Engineer: The surface this minibinder covers spans strands and neighbouring loops of an archaeal MoaD/ThiS family protein, mixing nonpolar side chains with charged ones.

The target is: MGERMKVFVKLIAQVAEGIERLEFWVFLEENSTLGDLLKKLELERKIKIEWDKRNIVILINGRSAEFLGGVKAKLKDMDKIVIMPVAAGG

The 70-residue starting binder is: MAFFRAFVRALGDEEEARQFVDSMREAAASPDPETRRRFREFARRVKNVVLGGSEELFRSLIAYVEEGAQ

Backbone model:
């Protein structure tokens, strides 16, 4: 019941040869937030998203998570999450 | 619109790019001043992440998304 939710994650990374996109499903408990998703990405895939500065954009169904509550944004089954590339370090 | 090609290149999909830009127009046109202020902060993040830091593309994007705001 509460574990029967999934969201589609598309990670977009800028690499030496252009743009690399990685897509996969993440299973979550019902009523999970974006923050819960980010924690699960770190735990299950070792992908740490430091979403607090100008280097990362996160979209939920095409809309910026910033306008949907940030890490507290509530996710729904079948949501599409895009995490866009970090600019080259400087 | 050159900024739009940058969005398509980043997202890999024209429809997703259109949805993203449309959502920015909605935020820019919000009657809530706080939402409009937060939009400007967010837009600078888009400049760095999607537009490669280009001031030229950034100004073009801002002109486009704020055109519908009256």
């Amino acid at each position: 019941m509460g574990e029967r939710m999934k969201v589609f994650v598309k990670l977009i990374a800028q690499v030496a040869e252009g743009i690399e996109r990685l897509e996969f499903w993440v299973f979550l408990e019902e009523n999970s937030t974006l923050g819960d998703l980010l924690k699960k990405l770190e735990l299950e895939r070792k992908i740490k998203i430091e979403w607090d500065k100008r280097n990362i954009v996160i979209l939920i169904n095409g809309r910026s998570a910033e306008f949907l509550g940030g890490v507290k944004a509530k996710l729904k089954d079948m949501d599409k999450i895009v995490i866009m590339p970090v600019a080259a370090g400087g | 619109m050159a900024f739009f090609r940058a969005f398509v290149r980043a997202l890999g999909d024209e429809e997703e790019a259109r949805q993203f830009v449309d959502s920015m127009r909605e935020a820019a046109a919000s009657p809530d001043p706080e939402t409009r202020r937060r939009f400007r902060e967010f837009a600078r993040r888009v400049k760095n992440v999607v537009l490669g830091g280009s001031e030229e593309l950034f100004r073009s994007l801002i002109a486009y998304v704020e055109e519908g705001a009256q």

Analyst: The binder's helices lie across target Val57, Leu59, Met84 and Phe67, with target Lys10, Arg63 and Glu66 nearby. Every structure and outcome here is computed rather than measured. Each variant is compared with the baseline, the best design so far.

Engineer: What do F20L and S23D do? In helix 2, Phe20 rests on target Val57, Leu59 and Met84, and Ser23 on target Arg63.

Analyst: Predicted affinity falls. Asp23 forms a salt bridge with target Arg63 and a hydrogen bond to the Ser64 backbone, while Leu20 only grazes target Leu59 and Gly62. Here, the polar gains may not repay the lost packing.

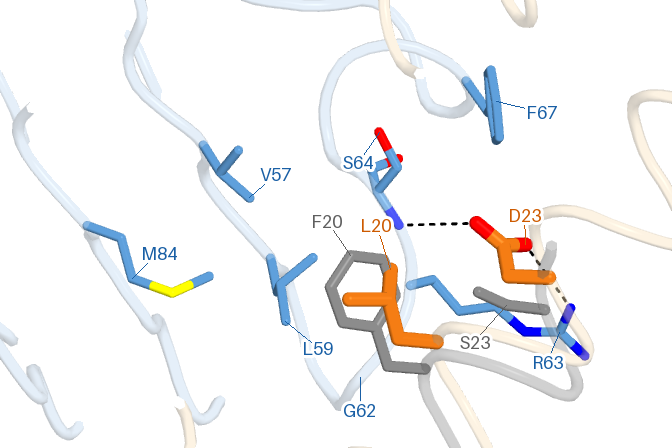
S23D and F20L near target Leu59, Arg63 and Ser64, with old side chains gray, new ones orange and target residues blue. Throughout, dashed lines are the polar contacts of just the one model drawn; the text counts only contacts that most of the models share.

Engineer: Suppose F20L comes with S23Q and V49L. Val49, in helix 3, contacts target Asn55, Val57, Met84 and Pro85.

Analyst: That variant ranks far worse. It has no reliable placement on the target, so contacts cannot tell us which replacement is responsible.

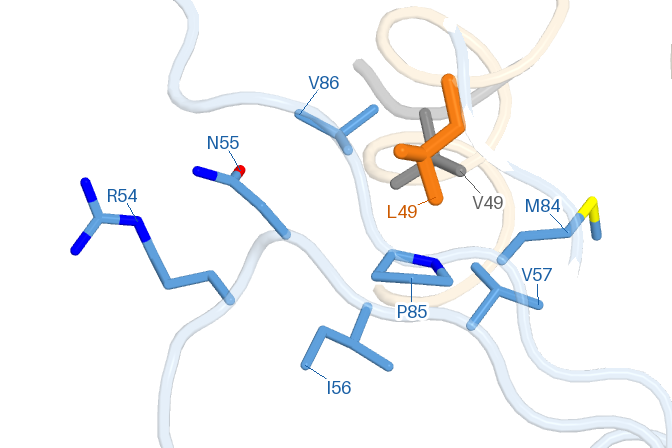
V49L near target Asn55, Val57, Met84 and Pro85.

Engineer: And F20L with L11M? Leu11, in helix 1, lies against target Met84 and makes a backbone hydrogen bond to target Lys10.

Analyst: This is a much poorer predicted binder. Both replacements preserve nonpolar character, yet the binding arrangement is uncertain, leaving the cause unexplained.

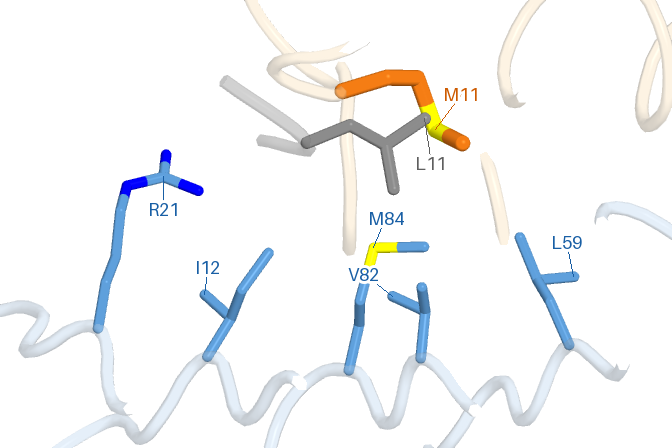
L11M near target Ile12, Val82 and Met84.

Engineer: What about R38S, R45I and V46K in helix 3? Arg38 hydrogen-bonds to the backbone of target Glu66, Arg45 pairs with its charge, and Val46 brushes target Val57.

Analyst: Predicted affinity falls sharply, and no dependable pose emerges. Removing both partners of Glu66 could be costly, as could putting a charge beside nonpolar Val57.

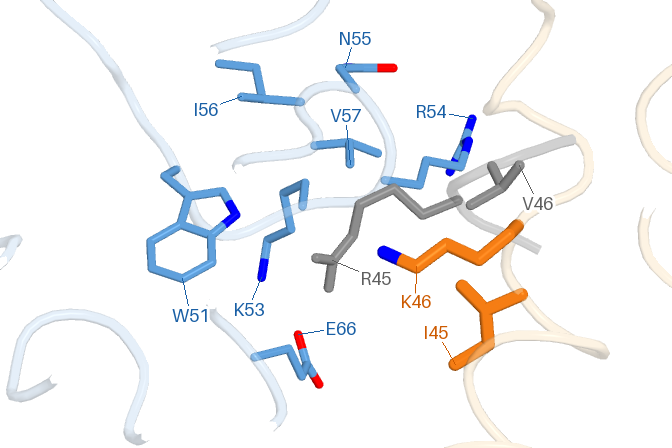
R45I and V46K overlaid on the earlier pose, near target Val57 and Glu66.

Engineer: Take A10W, Q19N and F42L. Ala10 lightly touches target Ile12, Ile19 and Arg21, Gln19 grazes target Gly62, and Phe42 sits against target Val57, Ser64 and Phe67.

Analyst: The set is predicted to be harmless, with no real gain, so the baseline stays. Trp10 spreads over target residues including Ile12, Ile19 and Met84, Asn19 bonds to the target's Asn61 backbone, and Leu42 keeps phenylalanine's partners. Binder Leu11 and Phe20 lose Met84, perhaps cancelling the gains.

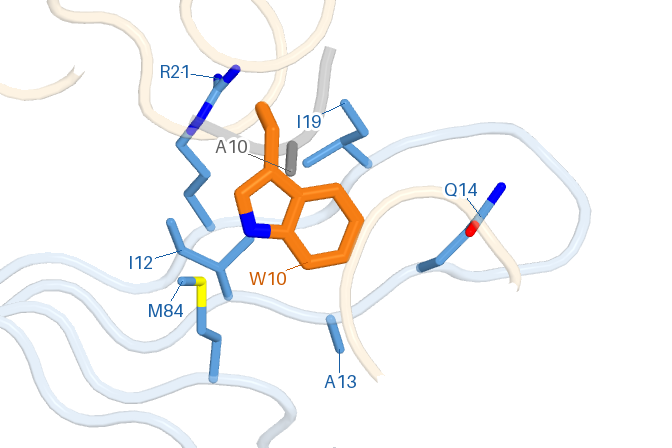
A10W near target Ile12, Ile19 and Met84.

Engineer: How do E16D and F39Y fare? Glu16, in helix 2, forms a salt bridge with target Lys10, and Phe39 skims target Phe67.

Analyst: They rank worse. Asp16 pairs with both Lys10 and Lys80 of the target, and Tyr39 remains peripheral. Binder Phe20 loses target Met84, but the contacts offer no clear explanation.

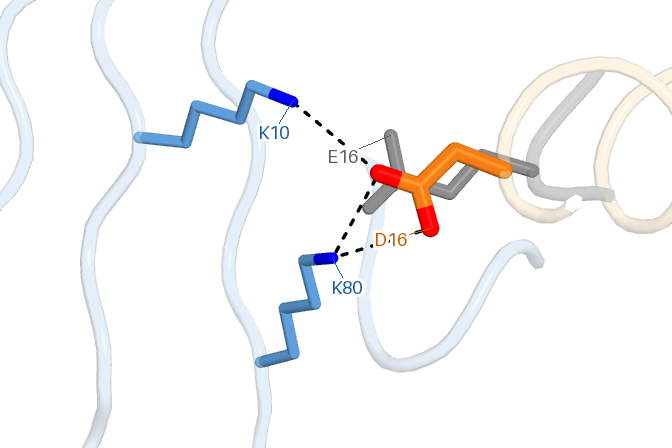
E16D with target Lys10 and Lys80.

Engineer: What of Q19S, at the light contact with target Gly62, plus F42Q, replacing the ring against target Val57, Ser64 and Phe67?

Analyst: The pair is predicted to be harmful. Gln42 hydrogen-bonds to Ser64 and keeps Phe67 but leaves Val57, and Ser19 makes little contact. Binder Arg45 also loses its bridge to target Glu66. A polar amide probably covers this patch less well than a nonpolar group.

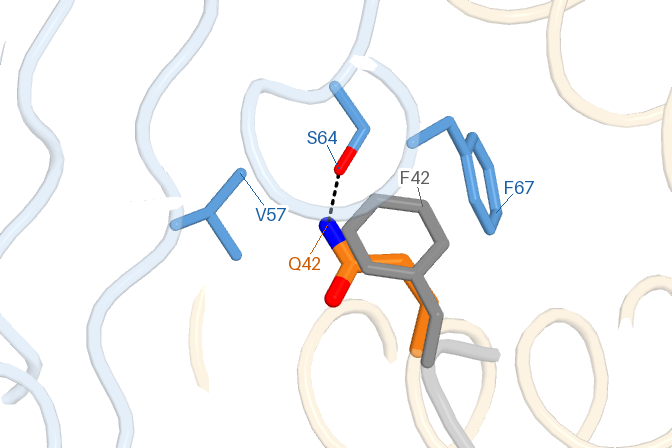
F42Q with target Val57, Ser64 and Phe67.

Engineer: Consider R9I and L11Y. Arg9 leans on target Ile19 and makes a backbone hydrogen bond to target Arg21, while Leu11 meets target Lys10 and Met84.

Analyst: The variant ranks far worse, with no trustworthy pose. Changing side-chain shape beside those backbone bonds might disturb helix 1's fit, though no contacts confirm it.

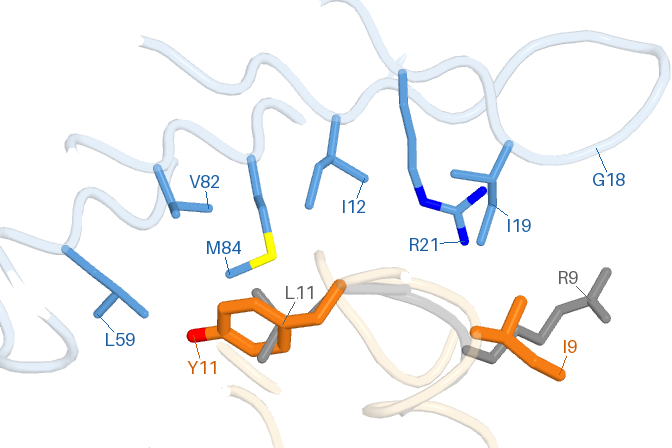
L11Y and R9I near target Ile19, Arg21 and Met84.

Engineer: What happens with Q19A and S23Q, where the old residues graze target Gly62 and contact target Arg63?

Analyst: Predicted affinity rises, and this becomes the baseline. Ala19 settles against Gly62, while Gln23 lies along target Arg63, Ser64 and Phe67 and hydrogen-bonds to the Ser64 backbone. Binder Phe7 gains target Val15, Leu59 and Met84, as binder Leu11 and Phe20 leave Met84. Helix 2 may fit this loop more closely, though neither replacement can take sole credit.

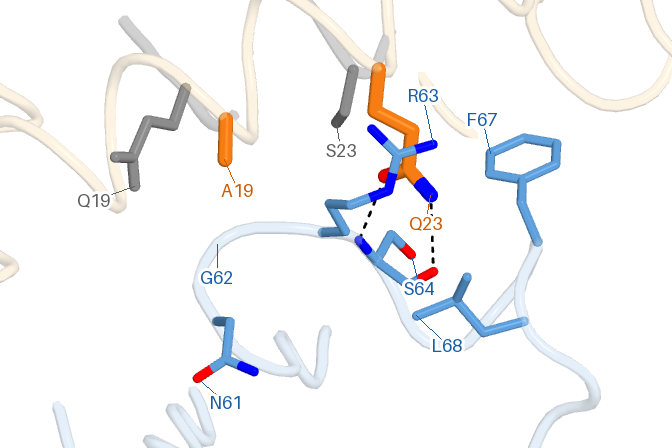
S23Q and Q19A along target Gly62, Arg63, Ser64 and Phe67.

Engineer: From there, what about D13E and Q23H? Loop residue Asp13 forms a salt bridge with target Lys80, and Gln23 has the contacts you just described.

Analyst: Predicted affinity falls steeply. His23 preserves glutamine's contacts, but Glu13 loses the bridge and binder Phe7 loses its new packing. Side-chain length may matter at position 13, since the charge is unchanged.

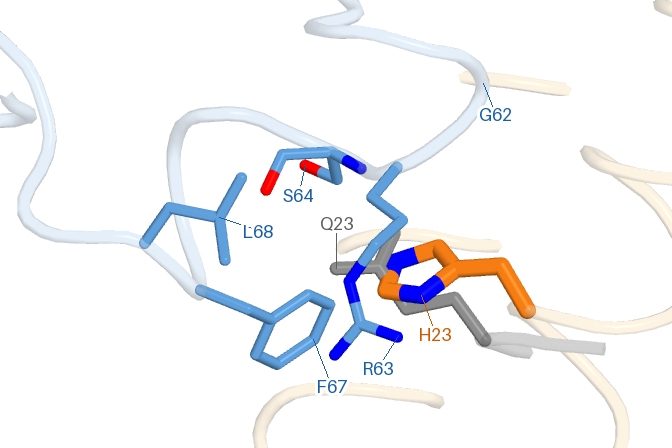
Q23H with target Arg63, Ser64 and Phe67.

Engineer: And L11Y with G52N? Leu11 now touches target Val82 alongside its bond to Lys10, and loop residue Gly52 brushes target Gln14.

Analyst: That is a poorer predicted binder. Tyr11 keeps the backbone bond but trades Val82 for target Ile12 and Met84, and Asn52 hydrogen-bonds to Gln14. Binder Phe7 loses target Val15 and Met84, suggesting that the larger ring may disrupt neighbouring packing.

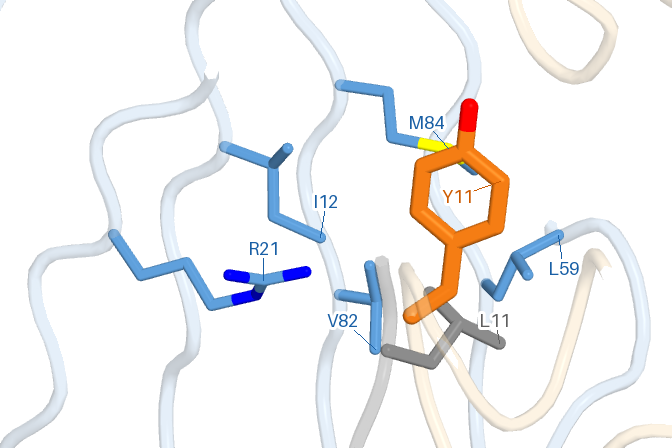
L11Y near target Ile12, Val82 and Met84.

Engineer: How about G12W, F20Y and V49H? Gly12 skims target Lys10 and Arg21. Phe20 contacts target Leu59 and shares a backbone hydrogen bond with Gly62, and Val49 meets target Asn55, Ile56 and Pro85.

Analyst: They rank far worse, and the binder shifts. Trp12 finds no stable partner, Tyr20 keeps Leu59 without the backbone bond, and His49 moves to target Val86. Polar rings may suit these nonpolar sites poorly, but the shift obscures individual effects.

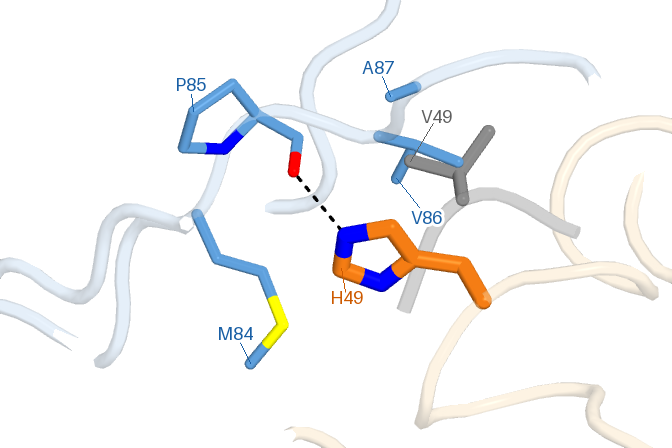
V49H near target Met84 and Val86, with the old binder overlaid on the new pose.

Engineer: What do A27L and V49L give? Ala27, in helix 2, currently has no consistent contact, and Val49 sits on target Asn55, Ile56 and Pro85.

Analyst: A better predicted binder, so both carry forward. Leu27 reaches target Phe67, which binder Gln23 gives up, and Leu49 adds target Val57. Longer nonpolar side chains plausibly fill gaps at both sites.

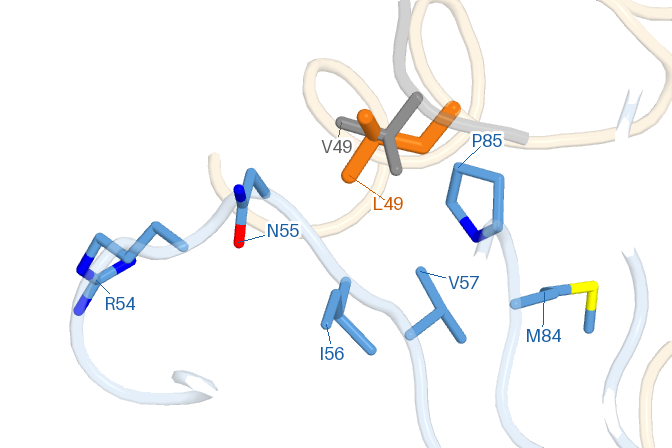
V49L with target Asn55, Ile56, Val57 and Pro85.

Engineer: Now take A10Q, F20L and V50F. Ala10 touches target Ile19 and makes a backbone bond to Arg21. Phe20 meets target Leu59 and Gly62, and Val50, in helix 3, contacts target Met84.

Analyst: Together they are predicted to be helpful and join the baseline. Gln10 adds Met84, Phe50 lies against it, and binder Leu49 reaches it too. Leu20 keeps only the Gly62 backbone bond, binder Leu11 picks up Leu59, and binder Arg38 gains a salt bridge with target Glu66. Enclosing the flexible methionine may help. F20L also appears in poorer variants, so its effect may depend on other residues covering the strands.

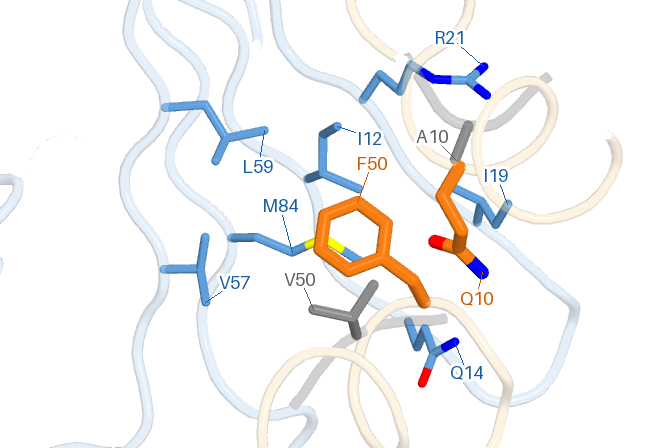
A10Q and V50F near target Ile19, Arg21 and Met84.

Engineer: What about R38A and F50H? Arg38 holds target Glu66 by both backbone and charge and touches Phe67, while Phe50 covers target Met84.

Analyst: Predicted affinity falls a long way. Ala38 only grazes Phe67, and His50 leaves Met84 for faint contacts with target Gln14, Val86 and Ala87. Losing a charge pair and nonpolar cover together is the likely cost.

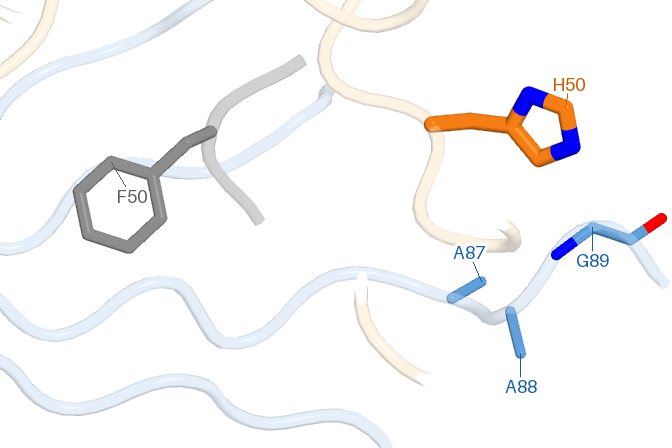
F50H near target Ala87, Ala88 and Gly89, with the old binder overlaid on the new pose.

Engineer: And A19Q with Q23F? Ala19 rests on target Gly62, and Gln23 lies along target Arg63 and Ser64, bonding to the latter's backbone.

Analyst: Predicted affinity is about unchanged, and the baseline stays. Gln19 contacts target Asn61, while Phe23 loses the hydrogen bond but adds target Phe67. Aromatic packing may compensate. Binder Asp13 also loses its bridge to target Lys80, so that pair seems dispensable here.

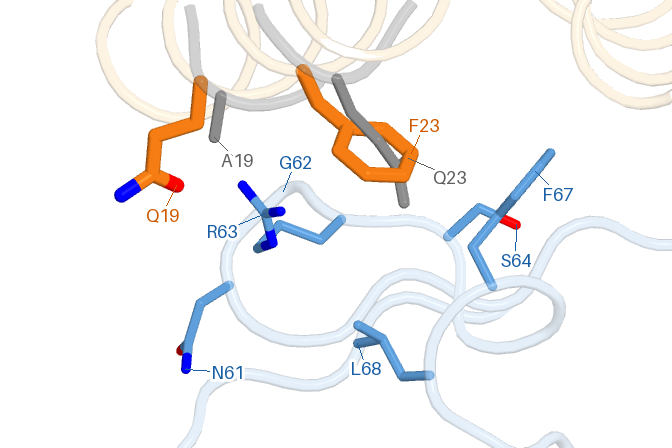
Q23F and A19Q along target Asn61, Arg63, Ser64 and Phe67.

Engineer: How do L11D and L49Y compare? Leu11 covers target Leu59 and Val82 and bonds to Lys10, and Leu49 covers target Val57, Met84 and Val86.

Analyst: They are predicted to be very harmful. Asp11 exchanges its old contacts for target Ile12 and a salt bridge with Arg21, and Tyr49 loses Val57. The new charge pair probably cannot replace the leucines' fit against the strands.

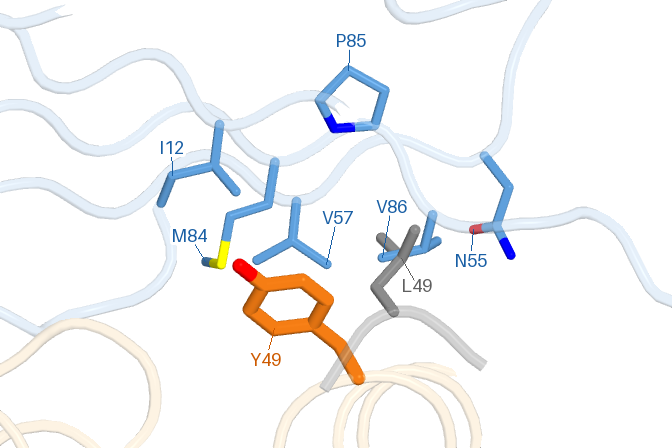
L49Y near target Val57, Met84 and Val86.

Engineer: Consider Q10E, F42N and F50R. Gln10 meets target Ile19, Arg21 and Met84, Phe42 covers target Val57, Ser64 and Phe67, and Phe50 also touches Met84.

Analyst: This ranks far worse and docks differently. Glu10 loses Met84, Arg50 has no lasting contact, and Asn42 bonds to the target backbone at Arg54 and Asn55. Such polar groups likely give the nonpolar surface too little to pack against.

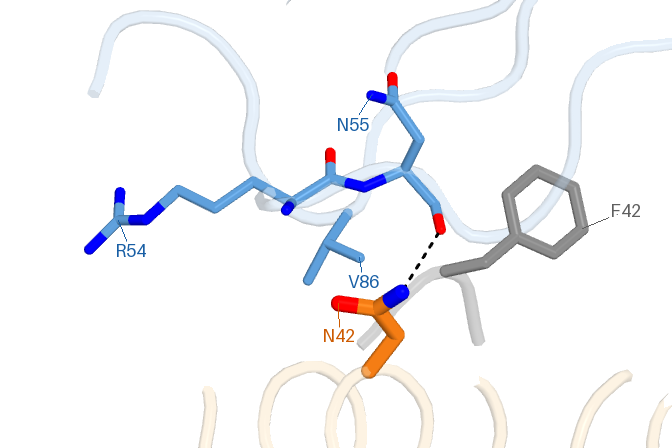
F42N near target Arg54, Asn55 and Val86, with the old binder overlaid on the new pose.

Engineer: What about D13E, E16I and A19Y? Asp13 pairs with target Lys80, Glu16 pairs with target Lys10 while touching Gly62 and Lys80, and Ala19 also meets Gly62.

Analyst: The result is a much poorer predicted binder with no credible placement. Disturbing both lysine partners while adding bulk beside the loop could explain it, but that is only an inference.

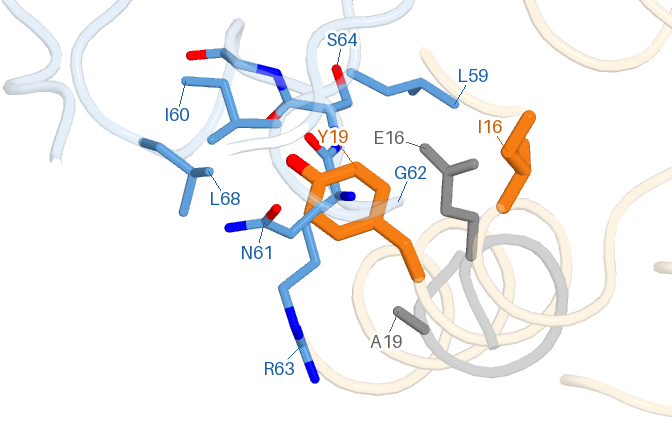
E16I and A19Y overlaid on the earlier pose, near target Asn61, Gly62 and Arg63.

Engineer: Which design is best overall?

Analyst: The one carrying A10Q, Q19A, F20L, S23Q, A27L, V49L and V50F. It ranks far better than the start, and its interface is predicted with confidence.

Its sequence is: MAFFRAFVRQLGDEEEARALVDQMRELAASPDPETRRRFREFARRVKNLFLGGSEELFRSLIAYVEEGAQ

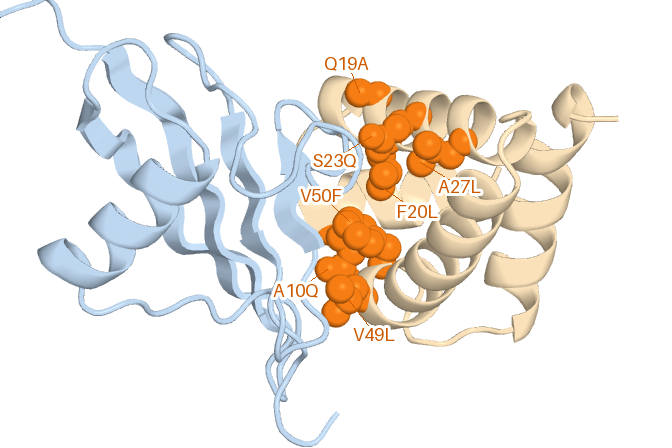
The whole final complex, with the target pale blue, the binder pale orange and side chains that differ from the start as orange spheres.

Engineer: So what does this target want from a binder?

Analyst: The predictions favor nonpolar cover: binder Leu11 on target Leu59 and Val82, Leu49 and Phe50 around target Met84, and Leu27 and Phe42 against target Phe67. Leucine also appears tolerated at binder position 42.

Around that core, they favor complementary charges, with binder Asp13 and Glu16 facing target Lys80 and Lys10, Glu26 facing target Arg63, and Arg38 and Arg45 facing target Glu66. Binder positions 9 to 11 supply backbone bonds to target Arg21 and Lys10, with Gln10 also reaching Met84. Binder Ala19 and Gln23 fit the target loop from Gly62 to Ser64, though glutamine and phenylalanine there rank similarly.

The variants suggest avoiding polar or charged groups at binder positions 11, 42, 49 and 50, tyrosine at 11 or 49, and removal of the arginines facing Glu66. Because the replacements come in groups, these preferences are inferred from combinations, and an added salt bridge or hydrogen bond does not guarantee higher predicted affinity.